# A Nanobody Against an Acidiphilium Peptidase Domain

A lone tryptophan stands out among the valines, alanines and prolines of the surface explored here. It belongs to our target, a peptidase S24/S26A/S26B/S26C domain-containing protein from an unclassified Acidiphilium. The binder is a 125-residue nanobody, whose recognition loops are called CDR1, CDR2 and CDR3. Every structure and binding effect below is computed, not measured.

Target sequence: MEGPIDLSEILDLRRPSRYPVRVAGDALARRGILSGDILIADAATPPAPGKVAVVMLAGDVLVAQLAWRNGQWQLLSGRAGTEPVPVEGDDAEIWAIITGLVRTQV

Starting nanobody: EVQLVESGGGLVQPGGSLRLSCAASGVTSGDYAMGWFRQAPGKGREFVATHFAPGNYVRTNYADSVKGRFTISRDNAGNSVYLQMNSLRAEDTAVYYCLFNPSWILRDGGGDTYWGQGTQVTVSS

In silico complex, binder last:
């Protein structure tokens, strides 16, 4: 038995660690993430290979896909010719993991 | 236009304390990240601390060189960030820059980080 669809419940938005962010750019299009999408980030979800993360690098905050290689996290871009960026040093931190996506303009 | 104004710098003896303030204006929505970098003469910009507060979740991060001595905080409105600097040392001498990143829009090439003009901190015996 299924009641009405409740997006706040499905996206678990009542968790204090979850928050929406909007995407600008298309580097993650191969992951199905398009410019203008709203991503649901969770600061309490642990990182894992293949997940999309919110990352702070040297004061900049961006979204990128995670890989685990040679004992360290790396950030992958979907753009050709772009090298993976290691998550290393004091000025780099994974802040949140993307757990959901809302697209309002189809 | 986002503008950041730092204050609270000055001359202090080793072991002393200073409290830096940064007021943000021109912000239009909730900001998730504010913080501090510093630059000593002849060196590159060095990370000091960030305060990331999405919703009710708060995360702070500190450079290893300042852990236990510096504390970052924000006011309730989130438009100002503070850096309490205790047990200051000569190597803390630098221009301290406030930063702001409107993390509600994430770009694949990095966000638009805003920087203040800096406030000088000098630790001299």
């Amino acid at each position: 038995m299924e009641g009405p669809i409740d997006l706040s419940e499905i996206l678990d938005l009542r968790r204090p660690s979850r928050y929406p962010v909007r995407v600008a750019g298309d580097a993650l299009a191969r992951r199905g993430i398009l410019s203008g999408d709203i991503l649901i980030a969770d600061a309490a979800t642990p990182p894992a290979p293949g997940k999309v993360a919110v990352v702070m690098l040297a004061g900049d905050v961006l979204v990128a896909q995670l890989a685990w290689r040679n004992g360290q996290w790396q950030l992958l871009s979907g753009r050709a010719g772009t090298e993976p960026v290691p998550v290393e040093g004091d000025d780099a931190e994974i802040w949140a993991i993307i757990t959901g996506l809302v697209r309002t303009q189809v | 236009e986002v503008q950041l104004v730092e204050s609270g710098g000055g001359l202090v003896q080793p072991g002393g304390s200073l409290r830096l303030s940064c007021a943000a204006s021109g912000v239009t929505s909730g900001d998730y990240a504010m913080g501090w970098f510093r630059q000593a003469p002849g060196k590159g910009r060095e990370f000091v601390a960030t305060h990331f507060a999405p919703g009710n979740y708060v995360r702070t991060n500190y450079a290893d060189s300042v852990k236990g001595r510096f504390t970052i905080s924000r006011d309730n409105a989130g438009n100002s960030v503070y850096l309490q600097m205790n047990s200051l040392r000569a190597e803390d001498t630098a221009v301290y820059y406030c930063l702001f990143n409107p993390s509600w829009i994430l770009r694949d090439g990095g966000g638009d980080t805003y920087w203040g003009q800096g406030t000088q901190v000098t630790v001299s015996s």

Numbering runs sequentially along each chain rather than following an antibody scheme. All substitutions are in the binder. Each candidate is made from the best design so far and compared with it, and its substitutions carry forward only if it comes out ahead.

## CDR3 and the neighbouring loops

Problem: True or false: Ser103Gly/Leu106Ile is predicted to cost the binder some binding.

Solution: False; predicted binding improves, and both substitutions stay. The starting design has no dependable pose, but now CDR3's Ile106 nestles against target Val21, Val54, Leu62 and Val63, while its backbone hydrogen-bonds to that of target Arg22 and Ala24. Gly103 only grazes target Val21. Isoleucine favours extended strands and may suit this pairing, though neither substitution is tested alone.

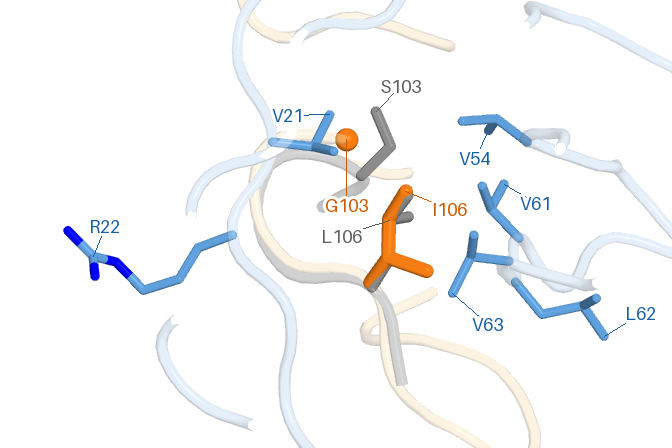
Ser103Gly/Leu106Ile near target Val21, Arg22, Leu62 and Val63, with old side chains gray, new ones orange and target residues blue. The close-ups each come from a single predicted structure, whose polar contacts are dashed; the text goes by what most predictions agree on, which may be fewer bonds.

Problem: Explain what Tyr32Glu/Tyr57Met/Leu99Trp does to modelled binding.

Solution: It impairs modelled binding, and the pose becomes uncertain. Beforehand, CDR1's Tyr32 lies against target Tyr19 and hydrogen-bonds to the Pro20 backbone. CDR2's Tyr57 covers target Pro16, Ser17 and Ala43, and CDR3's Leu99 meets target Gly59. Losing either flat ring, or crowding Gly59, could be responsible.

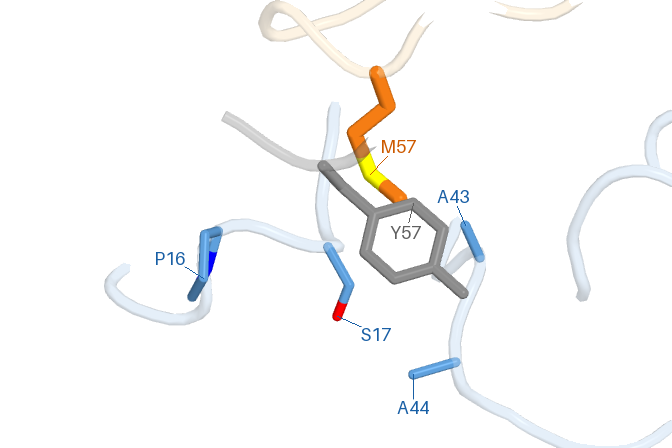
Tyr57Met beside target Pro16, Ser17, Ala43 and Ala44.

Problem: A basic question: what does Ala33Lys/Arg107Phe/Gly110Trp do to predicted affinity?

Solution: It reduces predicted affinity sharply, leaving no reliable pose. In the best design so far, CDR1's Ala33 sits against target Trp95, Arg107 rests on target Ala24, and Gly110 skims target Val61 and Leu62. Two tiny residues become large ones, so lack of room is a plausible cause.

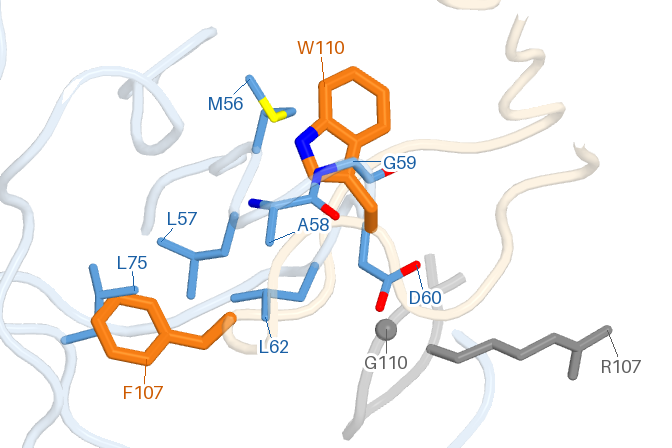
Arg107Phe/Gly110Trp overlaid on the earlier pose, with target residues Met56 through Asp60, Leu62 and Leu75.

Problem: Describe the change in predicted affinity from Asn56Tyr/Tyr57Phe/Arg59Tyr.

Solution: Predicted affinity falls, and the binder no longer docks convincingly. In the unaltered CDR2, Asn56 brushes target Pro16, Tyr57 covers target Pro16, Ser17 and Ala43, and Arg59 hydrogen-bonds to the target backbone at Ala43 and Trp95. Tyrosine may be unable to reproduce those arginine bonds, but any of the substitutions could contribute.

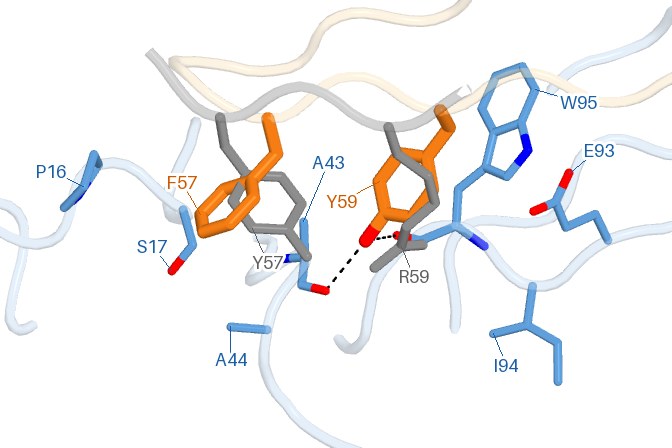
Tyr57Phe/Arg59Tyr near target Pro16, Ala43, Glu93 and Trp95.

Problem: True or false: Tyr32Lys/Ile106Phe/Asp108Lys weakens modelled binding.

Solution: True, by a large margin, and no trustworthy pose remains. The candidate gives up the Tyr32 ring beside target Tyr19 and enlarges the snugly placed Ile106. It also reverses the charge of Asp108, which hydrogen-bonds to the target backbone at Ala24, Asp26 and Ala27 and forms a salt bridge with target Arg79. Lysine might suit the nearby target Asp26, but should repel Arg79.

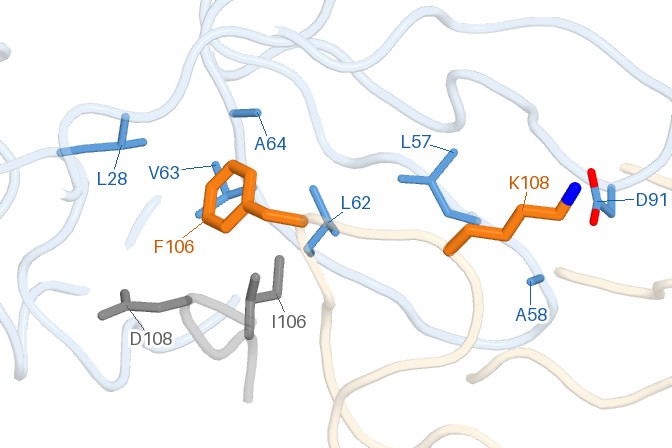
Ile106Phe/Asp108Lys overlaid on the earlier pose, near target Leu28, Leu62, Val63 and Asp91.

## Around the target's Trp95 and Arg22

Problem: Explain how Phe52Arg/Trp104Gly affects predicted binding.

Solution: It enhances predicted binding, so both substitutions carry forward. CDR2's Phe52 touches target Tyr19 and Trp95. Arg52 gives up Tyr19 but lies against Trp95 and hydrogen-bonds to its backbone, while binder Arg59 loses its own bond there. Arginine's flat, charged tip suits both aromatic rings and backbone oxygens, which may help. Position 104 keeps its backbone bond to target Arg22, and the credit cannot be divided.

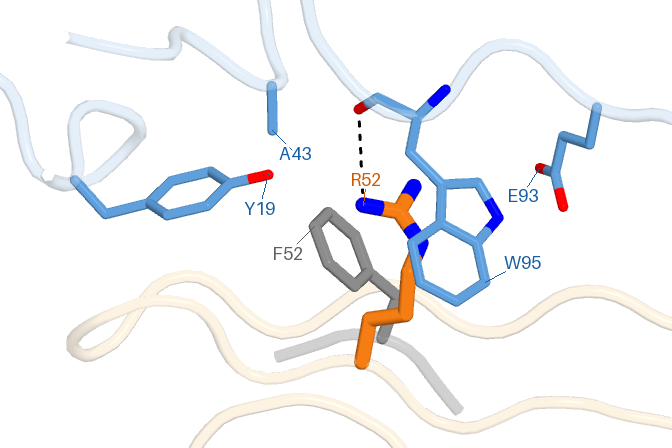
Phe52Arg among target Tyr19, Ala43, Glu93 and Trp95.

Problem: A simple question: what does Ile105Gly do to expected affinity?

Solution: It greatly reduces expected affinity, and the pose can no longer be trusted. Ile105 only brushes target Arg22 and Ala24, so direct contact hardly explains the drop. It does sit between residues 104 and 106, which pair with the target's backbone, and a flexible glycine may unsettle that stretch.

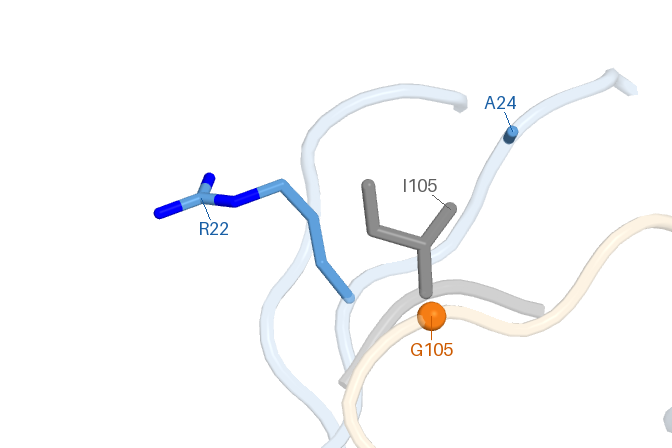
Ile105Gly beside target Arg22 and Ala24.

Problem: Describe how predicted affinity responds to Tyr32Trp/Asn56Phe/Thr113His.

Solution: Predicted affinity falls steeply, with no credible pose. By now Tyr32 has no lasting contact with the target, and Asn56 merely grazes target Pro16. CDR3's Thr113, however, touches target Gly59 and hydrogen-bonds to its backbone. Histidine may fit that spot poorly, though the other new rings could also interfere.

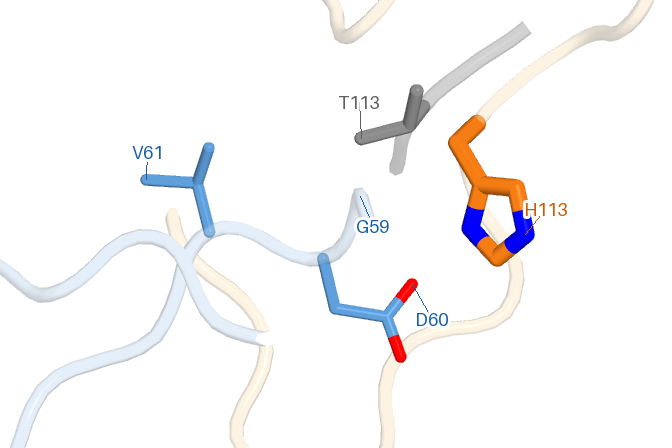
Thr113His near target Gly59, Asp60 and Val61.

Problem: True or false: Thr50Ser/Tyr57Val/Arg107Gln costs the binder predicted affinity.

Solution: True, the predicted loss is large, and the placement becomes doubtful. Beforehand, CDR2's Thr50 skims target Glu93 and Trp95, Tyr57 spans target Pro16, Ser17, Ala43 and Ala44, and Arg107 rests on target Ala24. Every side chain shrinks, and valine seems particularly unlikely to cover the tyrosine's patch.

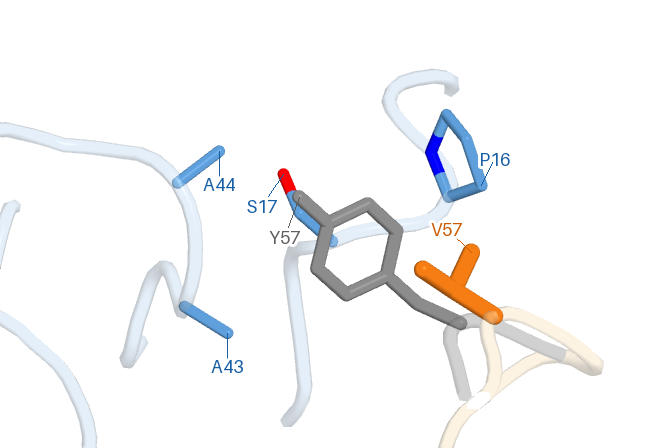
Tyr57Val overlaid on the earlier pose, with target Pro16, Ser17, Ala43 and Ala44.

Problem: Explain what Thr50Tyr/Gly104Phe means for computed binding.

Solution: It impairs computed binding. Where Thr50 only skims the surface, Tyr50 presses against target Met56 and Trp95 and hydrogen-bonds to Glu93 and Trp95. Phe104 keeps the backbone bond to target Arg22. Elsewhere, though, binder Phe47 loses target Met56, Tyr57 loses target Pro16, and Asn61 no longer leans on target Glu93. The new tyrosine may win its contacts by displacing its neighbours.

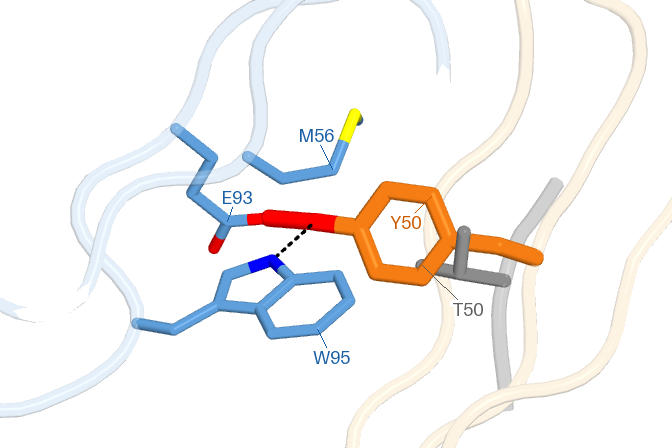
Thr50Tyr with target Met56, Glu93 and Trp95.

Problem: Forgive the basic question, but what does Arg52Trp/Asp108Phe do to modelled affinity?

Solution: It reduces modelled affinity severely, and no clear pose emerges. Arg52 supplies a hydrogen bond to the target's Trp95 backbone. Asp108 supplies bonds around target Ala24, Asp26 and Ala27, plus the salt bridge to Arg79. Bulky, uncharged rings are probably poor stand-ins for these polar side chains.

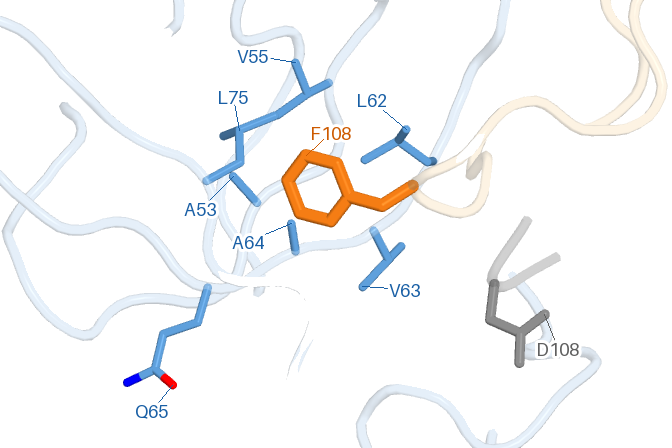
Asp108Phe overlaid on the earlier pose, near target Val55, Leu62, Val63 and Gln65.

## The target's Pro20 and Val61 strands

Problem: Describe the predicted effect of Tyr57Asn/Asn101Asp/Gly111Asn on affinity.

Solution: Predicted affinity plunges, and the docking is unreliable. The Tyr57 ring again disappears from the patch around target Pro16 and Ala43. In CDR3, Asn101 lies against target Val61 and Gly111 grazes target Asp60. Putting a charge beside a greasy valine may be costly, but that change is not isolated.

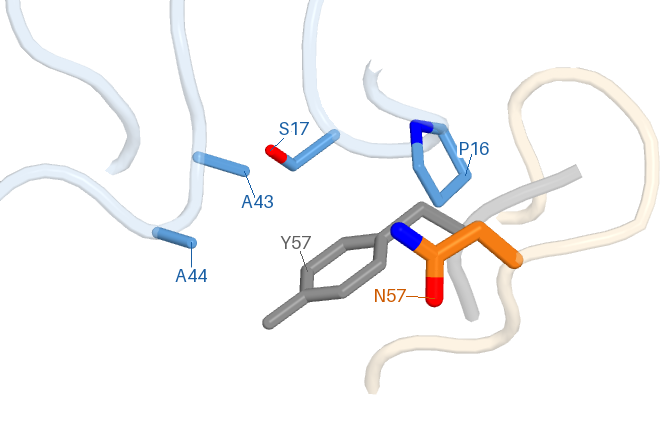
Tyr57Asn overlaid on the earlier pose, beside target Pro16, Ser17, Ala43 and Ala44.

Problem: True or false: Ala33Val/Ile106Phe is expected to weaken binding.

Solution: True; expected binding drops a long way, and the pose is left in doubt. Ala33 fits against target Trp95, and Ile106 among target Val21, Val54, Leu62 and Val63. Both replacements remain hydrophobic but grow, suggesting that shape matters here. Each position has now been enlarged in two poor candidates, always alongside other changes.

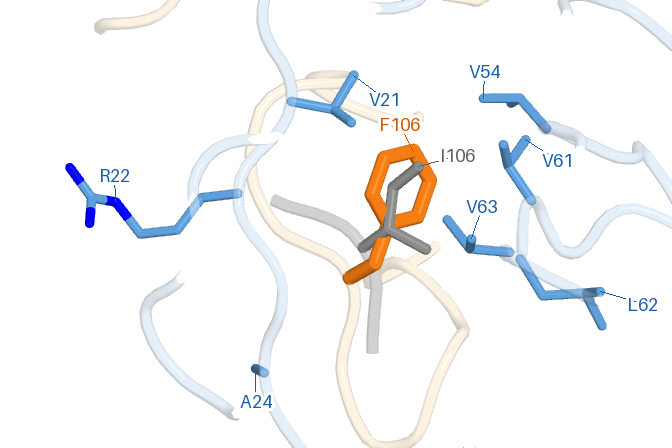
Ile106Phe among target Val21, Val54, Leu62 and Val63.

Problem: Explain what Gly104Arg does to predicted binding.

Solution: It enhances predicted binding, and Arg104 is kept. The backbone bond to target Arg22 is there before and after, so the contacts do not explain the gain. Arginine may hold a strand shape better than glycine, although the tryptophan and phenylalanine seen here earlier give no sign that just any side chain helps.

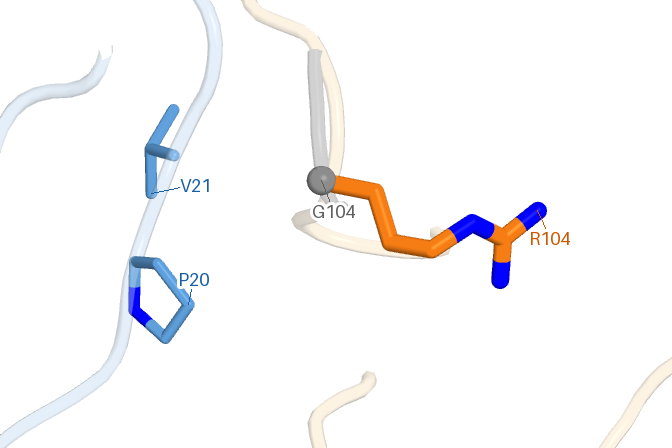
Gly104Arg beside target Pro20 and Val21.

Problem: A quick question: what does Pro54Leu/Gly55Ala/Gly103Ser do to computed affinity?

Solution: It reduces computed affinity, though the contacts change little. CDR2's Leu54 meets target Tyr19 as proline does, and Ala55 loses glycine's faint touch on target Pro16. Ser103, like Gly103, skims target Tyr19, Pro20 and Val21. Proline and glycine often shape turns, so replacing both may strain CDR2.

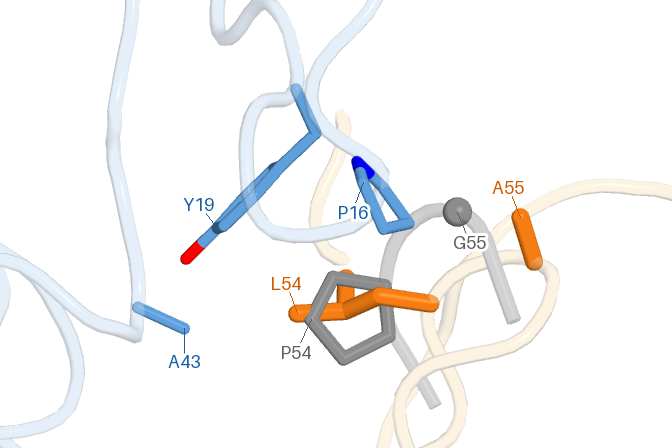
Pro54Leu/Gly55Ala near target Pro16, Tyr19 and Ala43.

Problem: Describe the change in predicted affinity from Asn101Ile/Gly103Leu/Gly111Ala.

Solution: Predicted affinity rises, and all three substitutions are retained. Ile101 keeps asparagine's contact with target Val61 and adds Trp95. Leu103 trades glycine's light touches around target Pro20 for contact with Trp95. Ala111, unlike the glycine, settles against target Val61 and pairs with its backbone.

Meanwhile, binder Phe47 loses a hydrogen bond involving target Asp91, and Ile106 loses touch with target Val54 and Val61. Better hydrophobic cover for Trp95 and Val61 plausibly outweighs this, with no single substitution earning the credit.

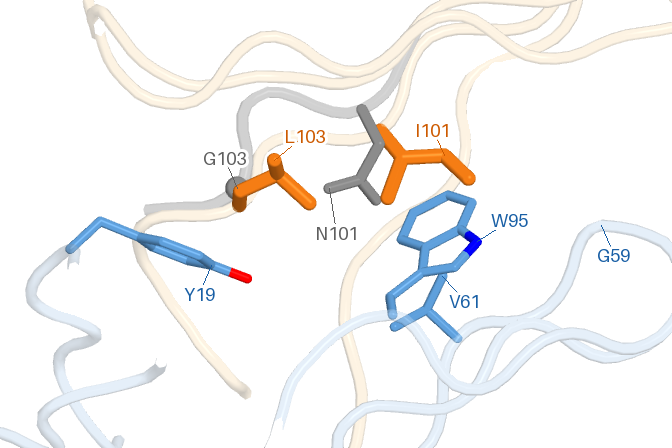
Asn101Ile/Gly103Leu with target Tyr19, Gly59, Val61 and Trp95.

Problem: True or false: Pro54Gln/Arg104Ser/Gly109Tyr lowers modelled binding.

Solution: True, and the modelled loss is large. Gln54 still meets target Tyr19. Ser104 keeps the backbone bond to target Arg22 but lacks the contact that Arg104 now makes with target Pro20. Tyr109 touches and hydrogen-bonds to target Arg79, yet gives up Gly109's backbone pairing with target Val63. That pairing may matter more than the new side-chain contact.

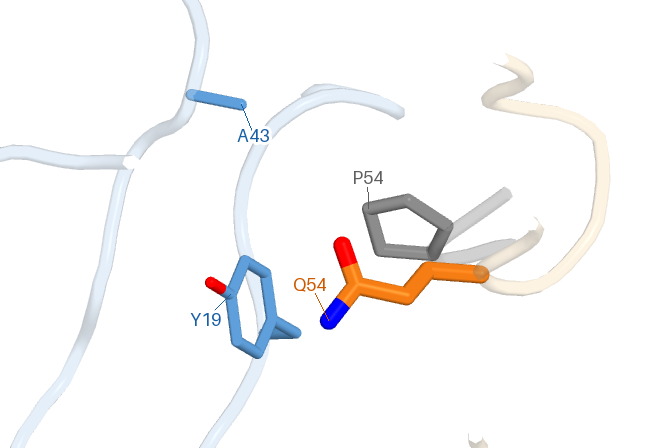
Pro54Gln near target Tyr19 and Ala43.

Problem: Explain how Arg107Tyr changes predicted binding.

Solution: It impairs predicted binding. Tyr107 lies firmly against target Ala24, which Arg107 now only brushes, and binder Ile106 regains target Val54. The contacts therefore do not explain the decline. Arginine's charge may suit this acidic target, which would also fit the poorer candidates carrying phenylalanine or glutamine here.

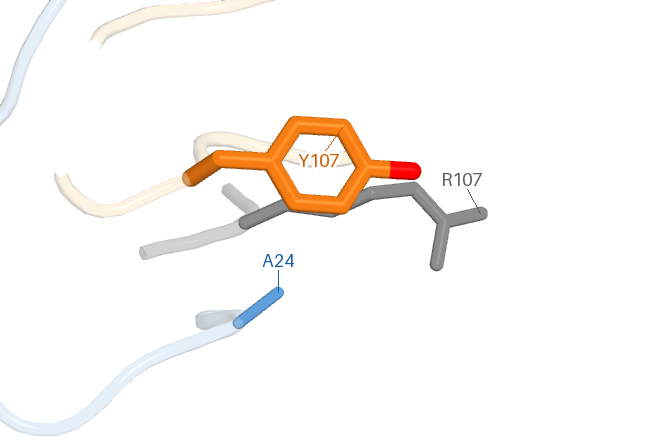
Arg107Tyr beside target Ala24.

## The whole interface

The best design overall is the candidate that introduces Asn101Ile/Gly103Leu/Gly111Ala. Relative to the start, it carries Phe52Arg/Asn101Ile/Ser103Leu/Trp104Arg/Leu106Ile/Gly111Ala. Its predicted binding is far better, and its interface is modelled with confidence.

Final nanobody: EVQLVESGGGLVQPGGSLRLSCAASGVTSGDYAMGWFRQAPGKGREFVATHRAPGNYVRTNYADSVKGRFTISRDNAGNSVYLQMNSLRAEDTAVYYCLFIPLRIIRDGGADTYWGQGTQVTVSS

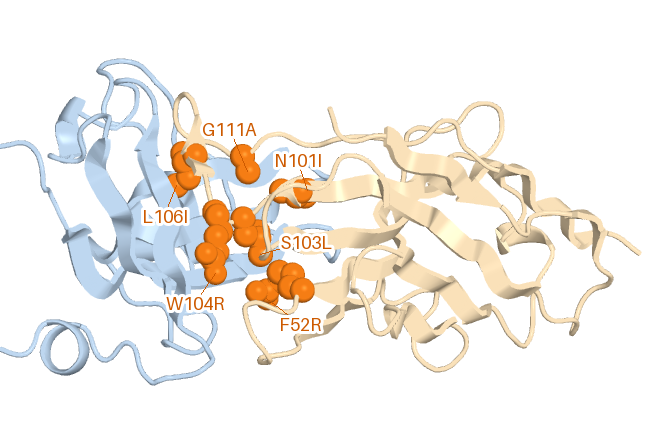
The whole final complex, with the target pale blue, the binder pale orange and side chains that differ from the start as orange spheres.

The predictions favour a CDR3 that pairs backbone to backbone with the target. Binder Arg104, Ile106 and Asp108 follow target Arg22 and Ala24, while Gly109 and Ala111 follow target Val63 and Val61. This stretch fares best with arginine at 104 and 107, isoleucine at 105 and 106, and small residues from 109 to 111.

Around target Trp95, the predictions favour a small Ala33, aliphatic Ile101 and Leu103, and Arg52, which also forms a salt bridge with target Glu93 in the final model. Binder Pro54 meets target Tyr19, Tyr57 covers the patch from target Pro16 to Ala44, and Thr113 hydrogen-bonds to target Gly59. The binder's framework contributes too, with Phe37 and Trp115 at target Gly59, Phe47 at target Met56, and Asn61 at target Glu93.

The clearest things to avoid are glycine at binder position 105 and tyrosine at 107, each tested alone. Evidence from combined substitutions also argues against enlarging Ala33, Ile106 or Gly109, and against replacing Pro54, Tyr57 or Asp108. Above all, the predictions favour preserving the backbone pairing and close fit over adding contacts with bigger side chains.